The site on U6 snRNA-associated Sm-like protein LSm3 poses a mixed chemical problem: a binder must cover exposed hydrophobic side chains and pair with a strand's backbone while accommodating neighbouring charges of both signs. All structures and binding outcomes here are computed predictions, and none has been measured.

Target sequence: MSASIESQGSFMTEPLDLIRLSLNETVYVKLRDGRELTGRLHAYDSHCSMVLGDVEETVSSIDENDVSKVTTKTNKSDMLFVRGDSVILVSPCVPEKL

Starting antibody Fv: VH: QVQLVQSGAEVKKPGASVKVSCKASGYTFTSYYIHWVRQAPGQGLEWMGYIIFYDGDTNYHQNFKDRVTMTRDTSISTAYMELSRLRSDDTAVYYCAREPLVVSASSYDIPWGQGTTVTVSS VL: DIVMSQSPSSLSASVGDRVTITCKSSQSYPEDGQMPEPLAWYQQKPGKSPKLLIYWASYRASGVPDRFSGSGSGTDFTLTISSLQPEDFATYYCQQDDDGITFGQGTKLEIK

A model of the two together, with the target as the first chain:
């Protein structure tokens, strides 16, 4: 039965437990409008609202004249407040490029 | 600089509906919440709900859930709030307010529309 | 709904006075990851739209004078005007944004 599988430790861990482990670490955040943020997680709440520091925001767009061409714009901010309703994904920021 | 301009005053009879518009000027991105807040004469502020302008998702306060509909038209940067089955105690000023999805601490503000007076009387 | 109780309901003060308005919520916010409380203060002058003063309990909104400050945590929050000016005559509202938005009933500040 599937009940025994749920006792493997983290299978029933709340999503906030994963965010809690990332406190004061760099995280990746994807917003429902397609923006991507990388920054240090200073705070969060039960609605996934967050305070991020040293943030790099990436906005990608498709060229109007060439749909195969993607342009990327980045912005930097010292501190951002992110409303939890806008968050699709929060993940630990893994080291780049292996 | 963002300005929110709302539609003009309305006078309605009980049982009718009203639809208030809220237009953002000089703006290209639609990544924000539009909140609707009303204020009866001599009373405080009452939150009605929001619409997420990007995808049209809504969150209504329980007191209005059966009577309110919030919509938007992204092509003209306009949000709408429609309240049906009006009663005399729906007489109020109705405000829209705009909250971005992500807010920089250096520029945090919530612009409000000028308000739309709705009077419900027989 | 979370109930926000302001006190006092009204007060009169003179230019230059230090004014304190309090706001008490019916529930404390969950303490997960040290998030500032989602508590705001608004100023509303007669016939005008509300204007944001303070967000996340203690941060001043853009363009708000230094004489306005917010503090508090848990269930008890305070707006302070350190040196009252003639233009500060208004009604002040606290607002919470945890599981829906609710406003306090307002505090009317009259200047003598």
């Amino acid at each position: 039965m599937s009940a025994s599988i749920e006792s493997q430790g983290s299978f029933m861990t709340e999503p906030l437990d994963l965010i809690r482990l990332s406190l004061n670490e760099t995280v990746y955040v994807k917003l429902r409008d397609g923006r991507e943020l990388t920054g240090r997680l200073h705070a969060y709440d039960s609605h996934c609202s967050m305070v991020l520091g040293d943030v790099e925001e990436t906005v990608s767009s498709i060229d109007e004249n060439d749909v195969s061409k993607v342009t990327t714009k980045t912005n930097k901010s010292d501190m951002l407040f992110v409303r939890g309703d806008s968050v699709i994904l929060v993940s630990p920021c893994v080291p780049e490029k292996l | 600089q963002v300005q929110l301009v709302q539609s003009g005053a309305e006078v309605k009879k009980p049982g009718a509906s009203v639809k208030v518009s809220c237009k953002a000027s000089g703006y290209t991105f639609t990544s924000y919440y539009i909140h609707w807040v009303r204020q009866a004469p001599g009373q405080g502020l009452e939150w009605m709900g929001y619409i997420i302008f990007y995808d049209g998702d809504t969150n209504y306060h329980q007191n209005f859930k059966d009577r309110v509909t919030m919509t938007r038209d992204t092509s003209i940067s306009t949000a709408y709030m429609e309240l049906s089955r009006l009663r005399s105690d729906d007489t109020a000023v109705y405000y829209c307010a705009r909250e971005p999805l992500v807010v920089s601490a250096s520029s945090y503000d919530i612009p409000w529309g000028q308000g739309t007076t709705v009077t419900v009387s027989s | 709904d979370i109930v926000m109780s302001q006190s006092p309901s009204s007060l009169s003060a003179s230019v230059g006075d230090r004014v304190t308005i309090t706001c008490k919520s019916s529930q404390s916010y969950p303490e997960d990851g040290q998030m500032p409380e989602p508590l705001a203060w608004y100023q509303q002058k007669p016939g005008k739209s509300p204007k944001l003063l303070i967000y996340w309990a203690s941060y001043r909104a853009s363009g708000v004078p230094d004489r306005f400050s917010g503090s508090g945590s848990g269930t008890d929050f305070t707006l302070t005007i350190s040196s009252l000016q003639p233009e500060d005559f208004a009604t002040y509202y606290c607002q919470q944004d945890d599981d829906g938005i609710t406003f306090g009933q307002g505090t009317k500040l009259e200047i003598k």

Numbering is sequential along each chain. Binder residues are marked heavy or light, and unmarked residues belong to the target. Initially, heavy CDR3 pairs with the backbone at M79, F81 and R83, heavy CDR2 surrounds R32, and light M35 lies among residues from A43 to V51.

The first candidate changes L to I at heavy position 101 and E to P at light position 31. The leucine touches D33, S86 and the R83 backbone, while the glutamate has no steady partner. The predicted consequence for complex formation is negligible, and the starting design stays. Isoleucine keeps the S86 contact and the backbone bond, though it leaves D33; proline remains unengaged.

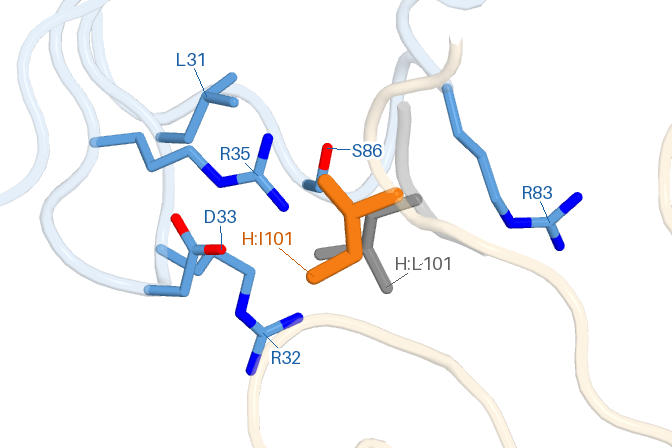
L to I at heavy position 101, old side chain gray and new orange, with target D33, R83 and S86 in blue. Here and below, any dashes link polar atoms that lie close in one sampled model; the text follows the consensus of the predictions, so the two can differ.

Next come A to I at heavy position 105 and Y to W at heavy position 108. The alanine touches M79 and F81; the tyrosine makes no lasting contact. With both introduced, the computed verdict is improvement, giving a new running best. Isoleucine retains the M79 backbone bond and reaches L80, while tryptophan meets F81. Together they probably bury more of the hydrophobic strand.

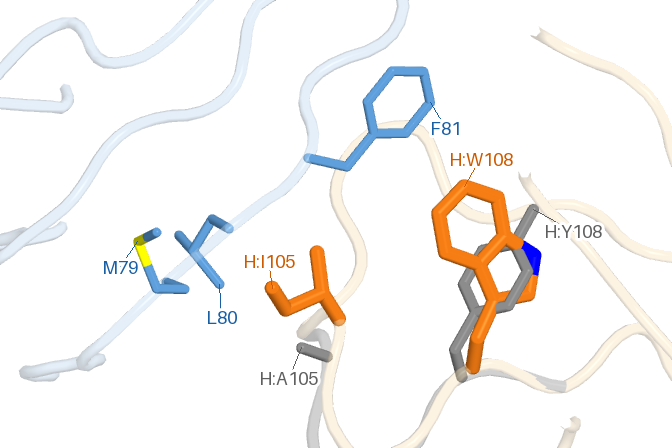
A to I at heavy position 105 and Y to W at 108, beside M79, L80 and F81.

Y to N at heavy position 54 removes a ring lying against R32 and D33, and V to W at heavy position 103 enlarges a partner of F81. The binder bearing both is predicted to perform like the running best, which stays. Asparagine loses contact, but tryptophan preserves the packing and backbone bond with F81.

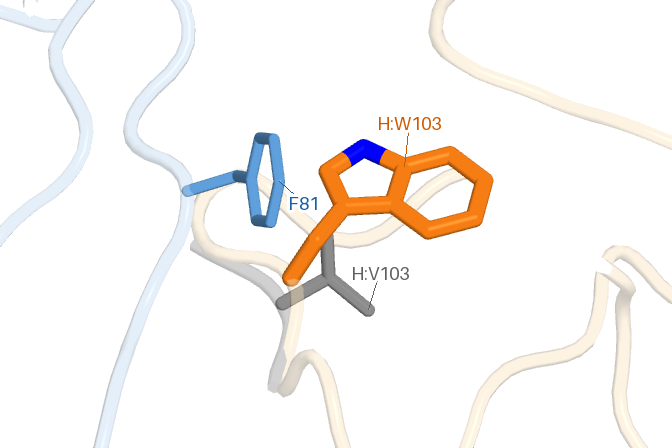
V to W at heavy position 103, beside F81.

D to Y at heavy position 57 replaces a salt bridge to R32, while V to I at heavy position 103 again varies the F81 partner. The modelled consequence is a gain, and both are carried forward. Tyrosine rests against R32 and isoleucine keeps the backbone bond. Aromatic packing on arginine may help, although neither mutation is tested alone.

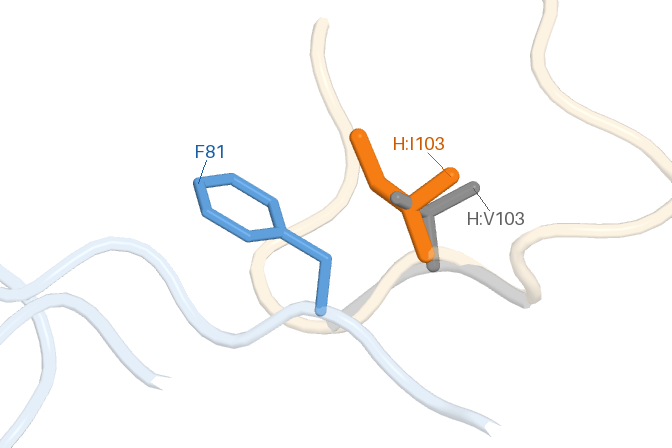
V to I at heavy position 103, beside F81.

L to M at heavy position 101, which touches D33 and S86, comes with Y to L at light position 29 and D to L at light position 32. The tyrosine is unengaged, and the aspartate grazes Y44, D45 and S46. The predicted verdict is no change, so none is kept. Methionine additionally reaches L31, but neither new leucine finds a partner.

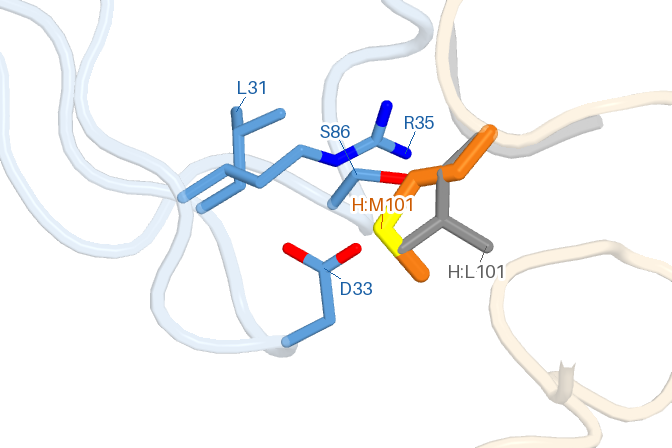
L to M at heavy position 101, beside L31, D33 and S86.

V to I at heavy position 102 alters a contact with R35, L80 and V82, and Q to G at light position 34 removes one with L23. This binder is computed to match the running best and is set aside. Isoleucine trades V82 for L31 and L37, perhaps an even exchange, while glycine only skims A43 and Y44.

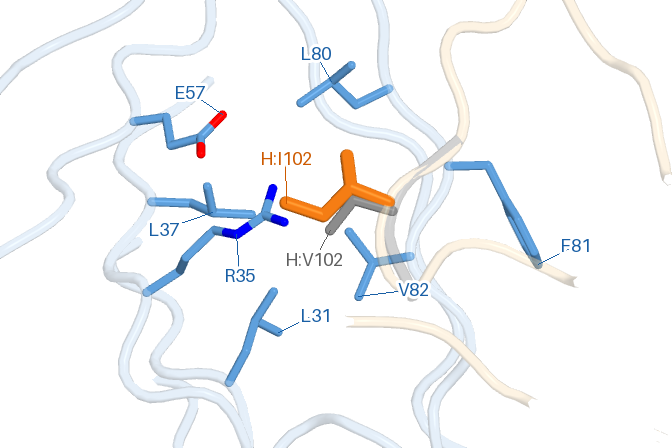
V to I at heavy position 102, among L31, R35, L37, L80 and V82.

Y to F at heavy position 54 and D to L at heavy position 55 alter the ring against R32 and D33 and a salt bridge to R32. The predicted consequence is a large loss. Phenylalanine disengages, leucine lies against both charged residues, and heavy S31 loses its hydrogen bond to D33. Covering charges without polar partners is a likely cost.

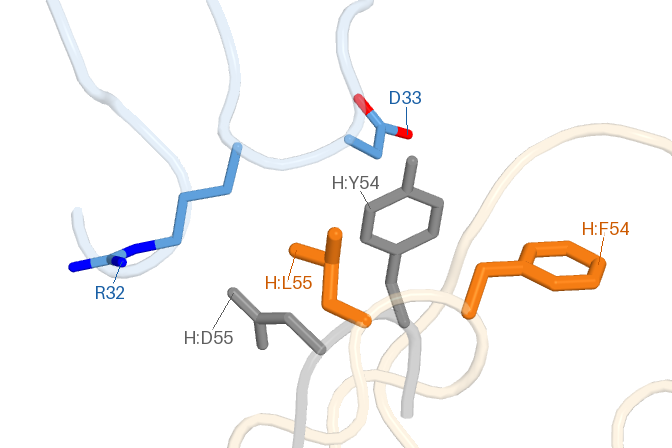
Y to F at heavy position 54 and D to L at 55, beside R32 and D33.

L to R at heavy position 101 and V to Q at heavy position 102 replace the residues covering D33 and S86, and R35, L80 and V82, respectively. With these introduced, the computed verdict is severe impairment. Arginine pairs with D33 but approaches the like-charged R35, glutamine holds only L80, and heavy I105 leaves L80 and F81. Repulsion and thinner packing may both contribute.

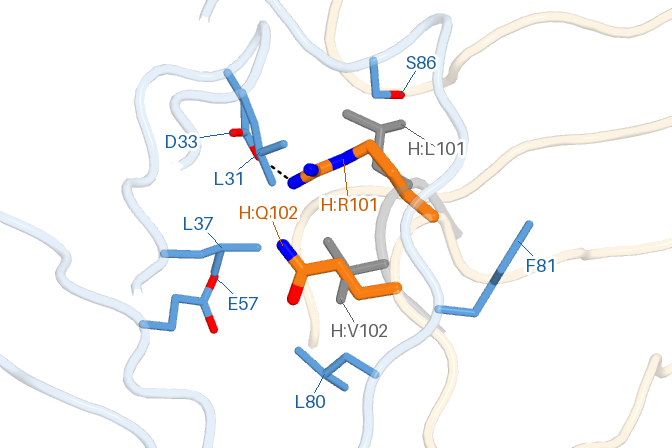
L to R at heavy position 101 and V to Q at 102, beside L31, D33, L80 and S86.

Another candidate combines I to S at heavy position 103, S to L at heavy position 104 and D to L at light position 32. The isoleucine bonds to the F81 backbone, the serine brushes M79 and L80, and the aspartate grazes Y44 to S46. Its predicted performance resembles that of the running best, which stands. The backbone bond survives, and heavy L104 takes up L80 as heavy I105 releases it, suggesting that packing is merely redistributed.

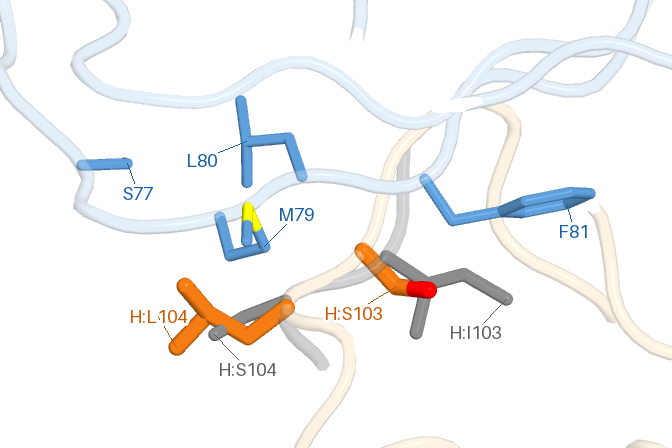
I to S at heavy position 103 and S to L at 104, beside M79, L80 and F81.

V to I at heavy position 102 and Q to G at light position 34 return, now with I to V at heavy position 105, which covers M79, L80 and F81. The modelled consequence is no difference, and nothing is adopted. The repeated mutations behave as before; valine loses F81 but retains M79 and L80, apparently enough here.

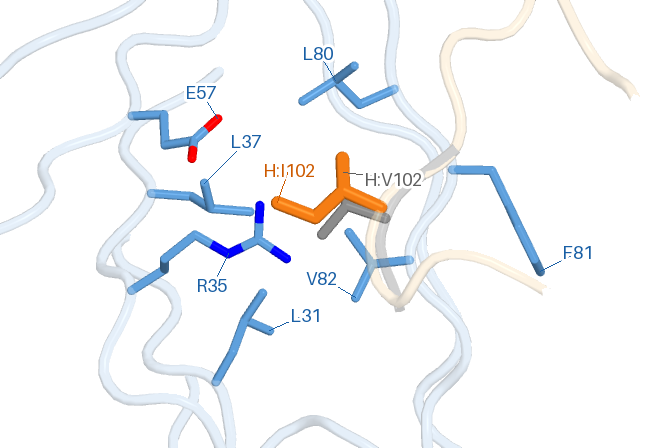
V to I at heavy position 102, among L31, R35, L37 and L80.

L to I at heavy position 101, against D33 and S86, is paired with D to W at light position 32, at the fringe of Y44, D45 and S46. The predicted verdict is no change, leaving the running best in place. Isoleucine keeps both contacts and tryptophan settles on all three neighbours. The contacts do not explain why this added packing brings nothing.

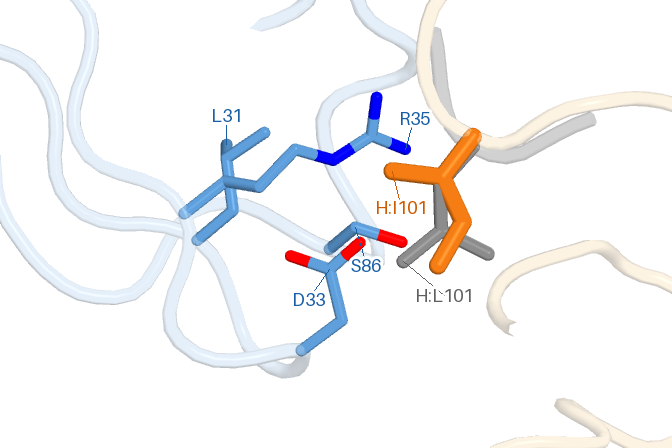
L to I at heavy position 101, beside D33 and S86.

L to M at heavy position 101 and V to K at heavy position 102 accompany D to S at light position 98. The leucine touches D33 and S86, the valine R35, L80 and V82, and the aspartate hydrogen-bonds to H47. This binder is predicted to outperform the running best and replaces it. Methionine adds L31, and serine holds H47 through a backbone hydrogen bond. Lysine runs along L31, L37, L80 and V82 to form a salt bridge with E57. Its long hydrocarbon stem and charged tip plausibly outweigh the nearness of R35, though the three mutations share the credit.

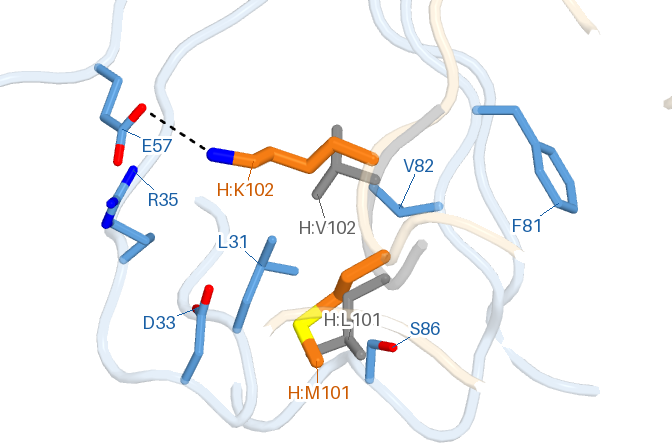
L to M at heavy position 101 and V to K at 102, among L31, R35, E57 and V82.

S to W at heavy position 31 replaces a hydrogen-bonding partner of D33, and M to V at light position 35 shortens a residue touching A43 to D45, S49 to V51, and F81. The computed consequence is a large loss. The complex can no longer be placed reliably, so crowding by tryptophan and loss of the methionine anchor remain conjectures.

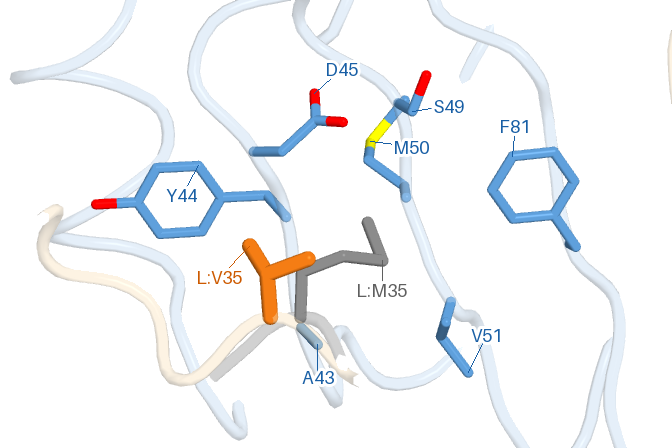
M to V at light position 35, with Y44, M50, V51 and F81.

Y to R at heavy position 33 replaces a ring that lies on R83 and hydrogen-bonds to S86, while D to E at heavy position 55 lengthens the salt-bridge partner of R32. With both introduced, the predicted verdict is severe impairment. Arginine pairs with D85 but sits near the positive R83, and glutamate touches R32 without bridging it. Charge placement seems to matter closely here.

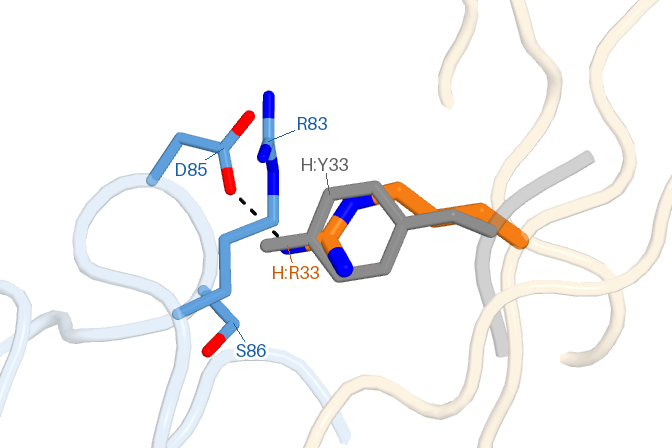
Y to R at heavy position 33, beside R83, D85 and S86.

K to I at heavy position 102 replaces the partner of E57, and I to S at heavy position 103 trims a side chain against F81. This binder is predicted to underperform the running best. Isoleucine touches only R35 and V82, and serine keeps just the backbone bond. Since serine was tolerated earlier in other company, losing lysine is the likelier cause.

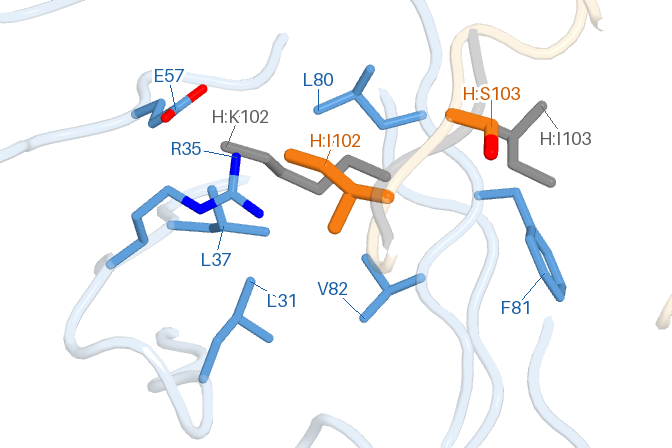
K to I at heavy position 102 and I to S at 103, beside R35, E57, F81 and V82.

Y to K at heavy position 57, M to S at heavy position 101 and G to Y at light position 33 come together. The tyrosine touches R32 and D85, the methionine L31, D33 and S86, and the glycine bonds to the Y44 backbone. The modelled consequence is a large loss. Lysine confronts R32, and serine makes only a backbone bond to R83. Repulsion and lost packing probably outweigh the new contacts of light Y33 with L23 and Y44.

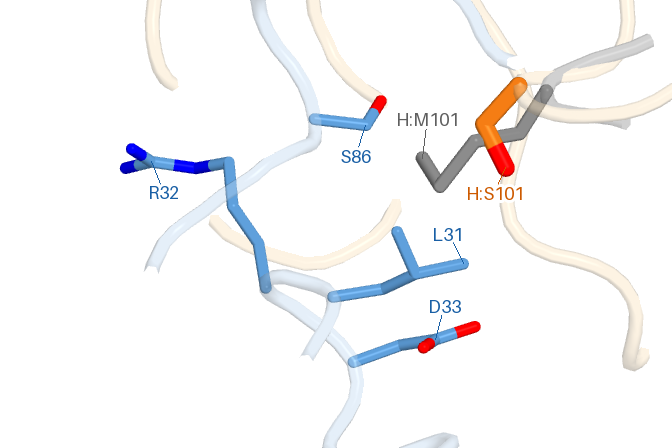
M to S at heavy position 101, beside L31, D33 and S86.

The best design overall carries heavy Y57, M101, K102, I103, I105 and W108 with light S98. It has a confidently modelled interface and is predicted to bind far better than the start.

Final sequence: VH: QVQLVQSGAEVKKPGASVKVSCKASGYTFTSYYIHWVRQAPGQGLEWMGYIIFYDGYTNYHQNFKDRVTMTRDTSISTAYMELSRLRSDDTAVYYCAREPMKISISSWDIPWGQGTTVTVSS VL: DIVMSQSPSSLSASVGDRVTITCKSSQSYPEDGQMPEPLAWYQQKPGKSPKLLIYWASYRASGVPDRFSGSGSGTDFTLTISSLQPEDFATYYCQQDSDGITFGQGTKLEIK

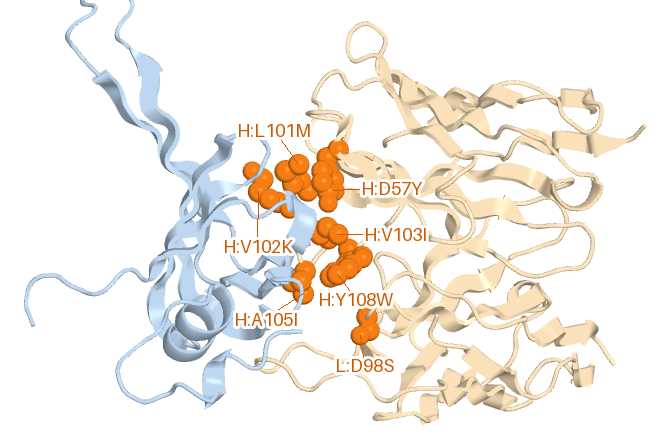
The final complex, target pale blue and binder pale orange, with side chains that differ from the start as orange spheres.

The predictions favor a heavy CDR3 that pairs with the backbone of M79 and F81 and covers that strand with hydrophobic side chains at heavy positions 105 and 108. Heavy 103 accepts varied side chains, heavy 101 suits leucine, isoleucine or methionine, and heavy 102 does best in designs with a lysine that crosses the hydrophobic patch to E57. Around this core, they favor tyrosine at heavy 33 against R83, aspartate at heavy 55 and tyrosine at heavy 57 against R32, and retention of small, polar heavy S31 and long, nonpolar light M35. Extra bulk at light 32 shows no predicted benefit. The features to avoid, each inferred from combined mutations, are positive charge at heavy 33, 57 or 101, loss of the heavy D55 salt bridge, and polar replacements that give up packing at heavy 101 and 102.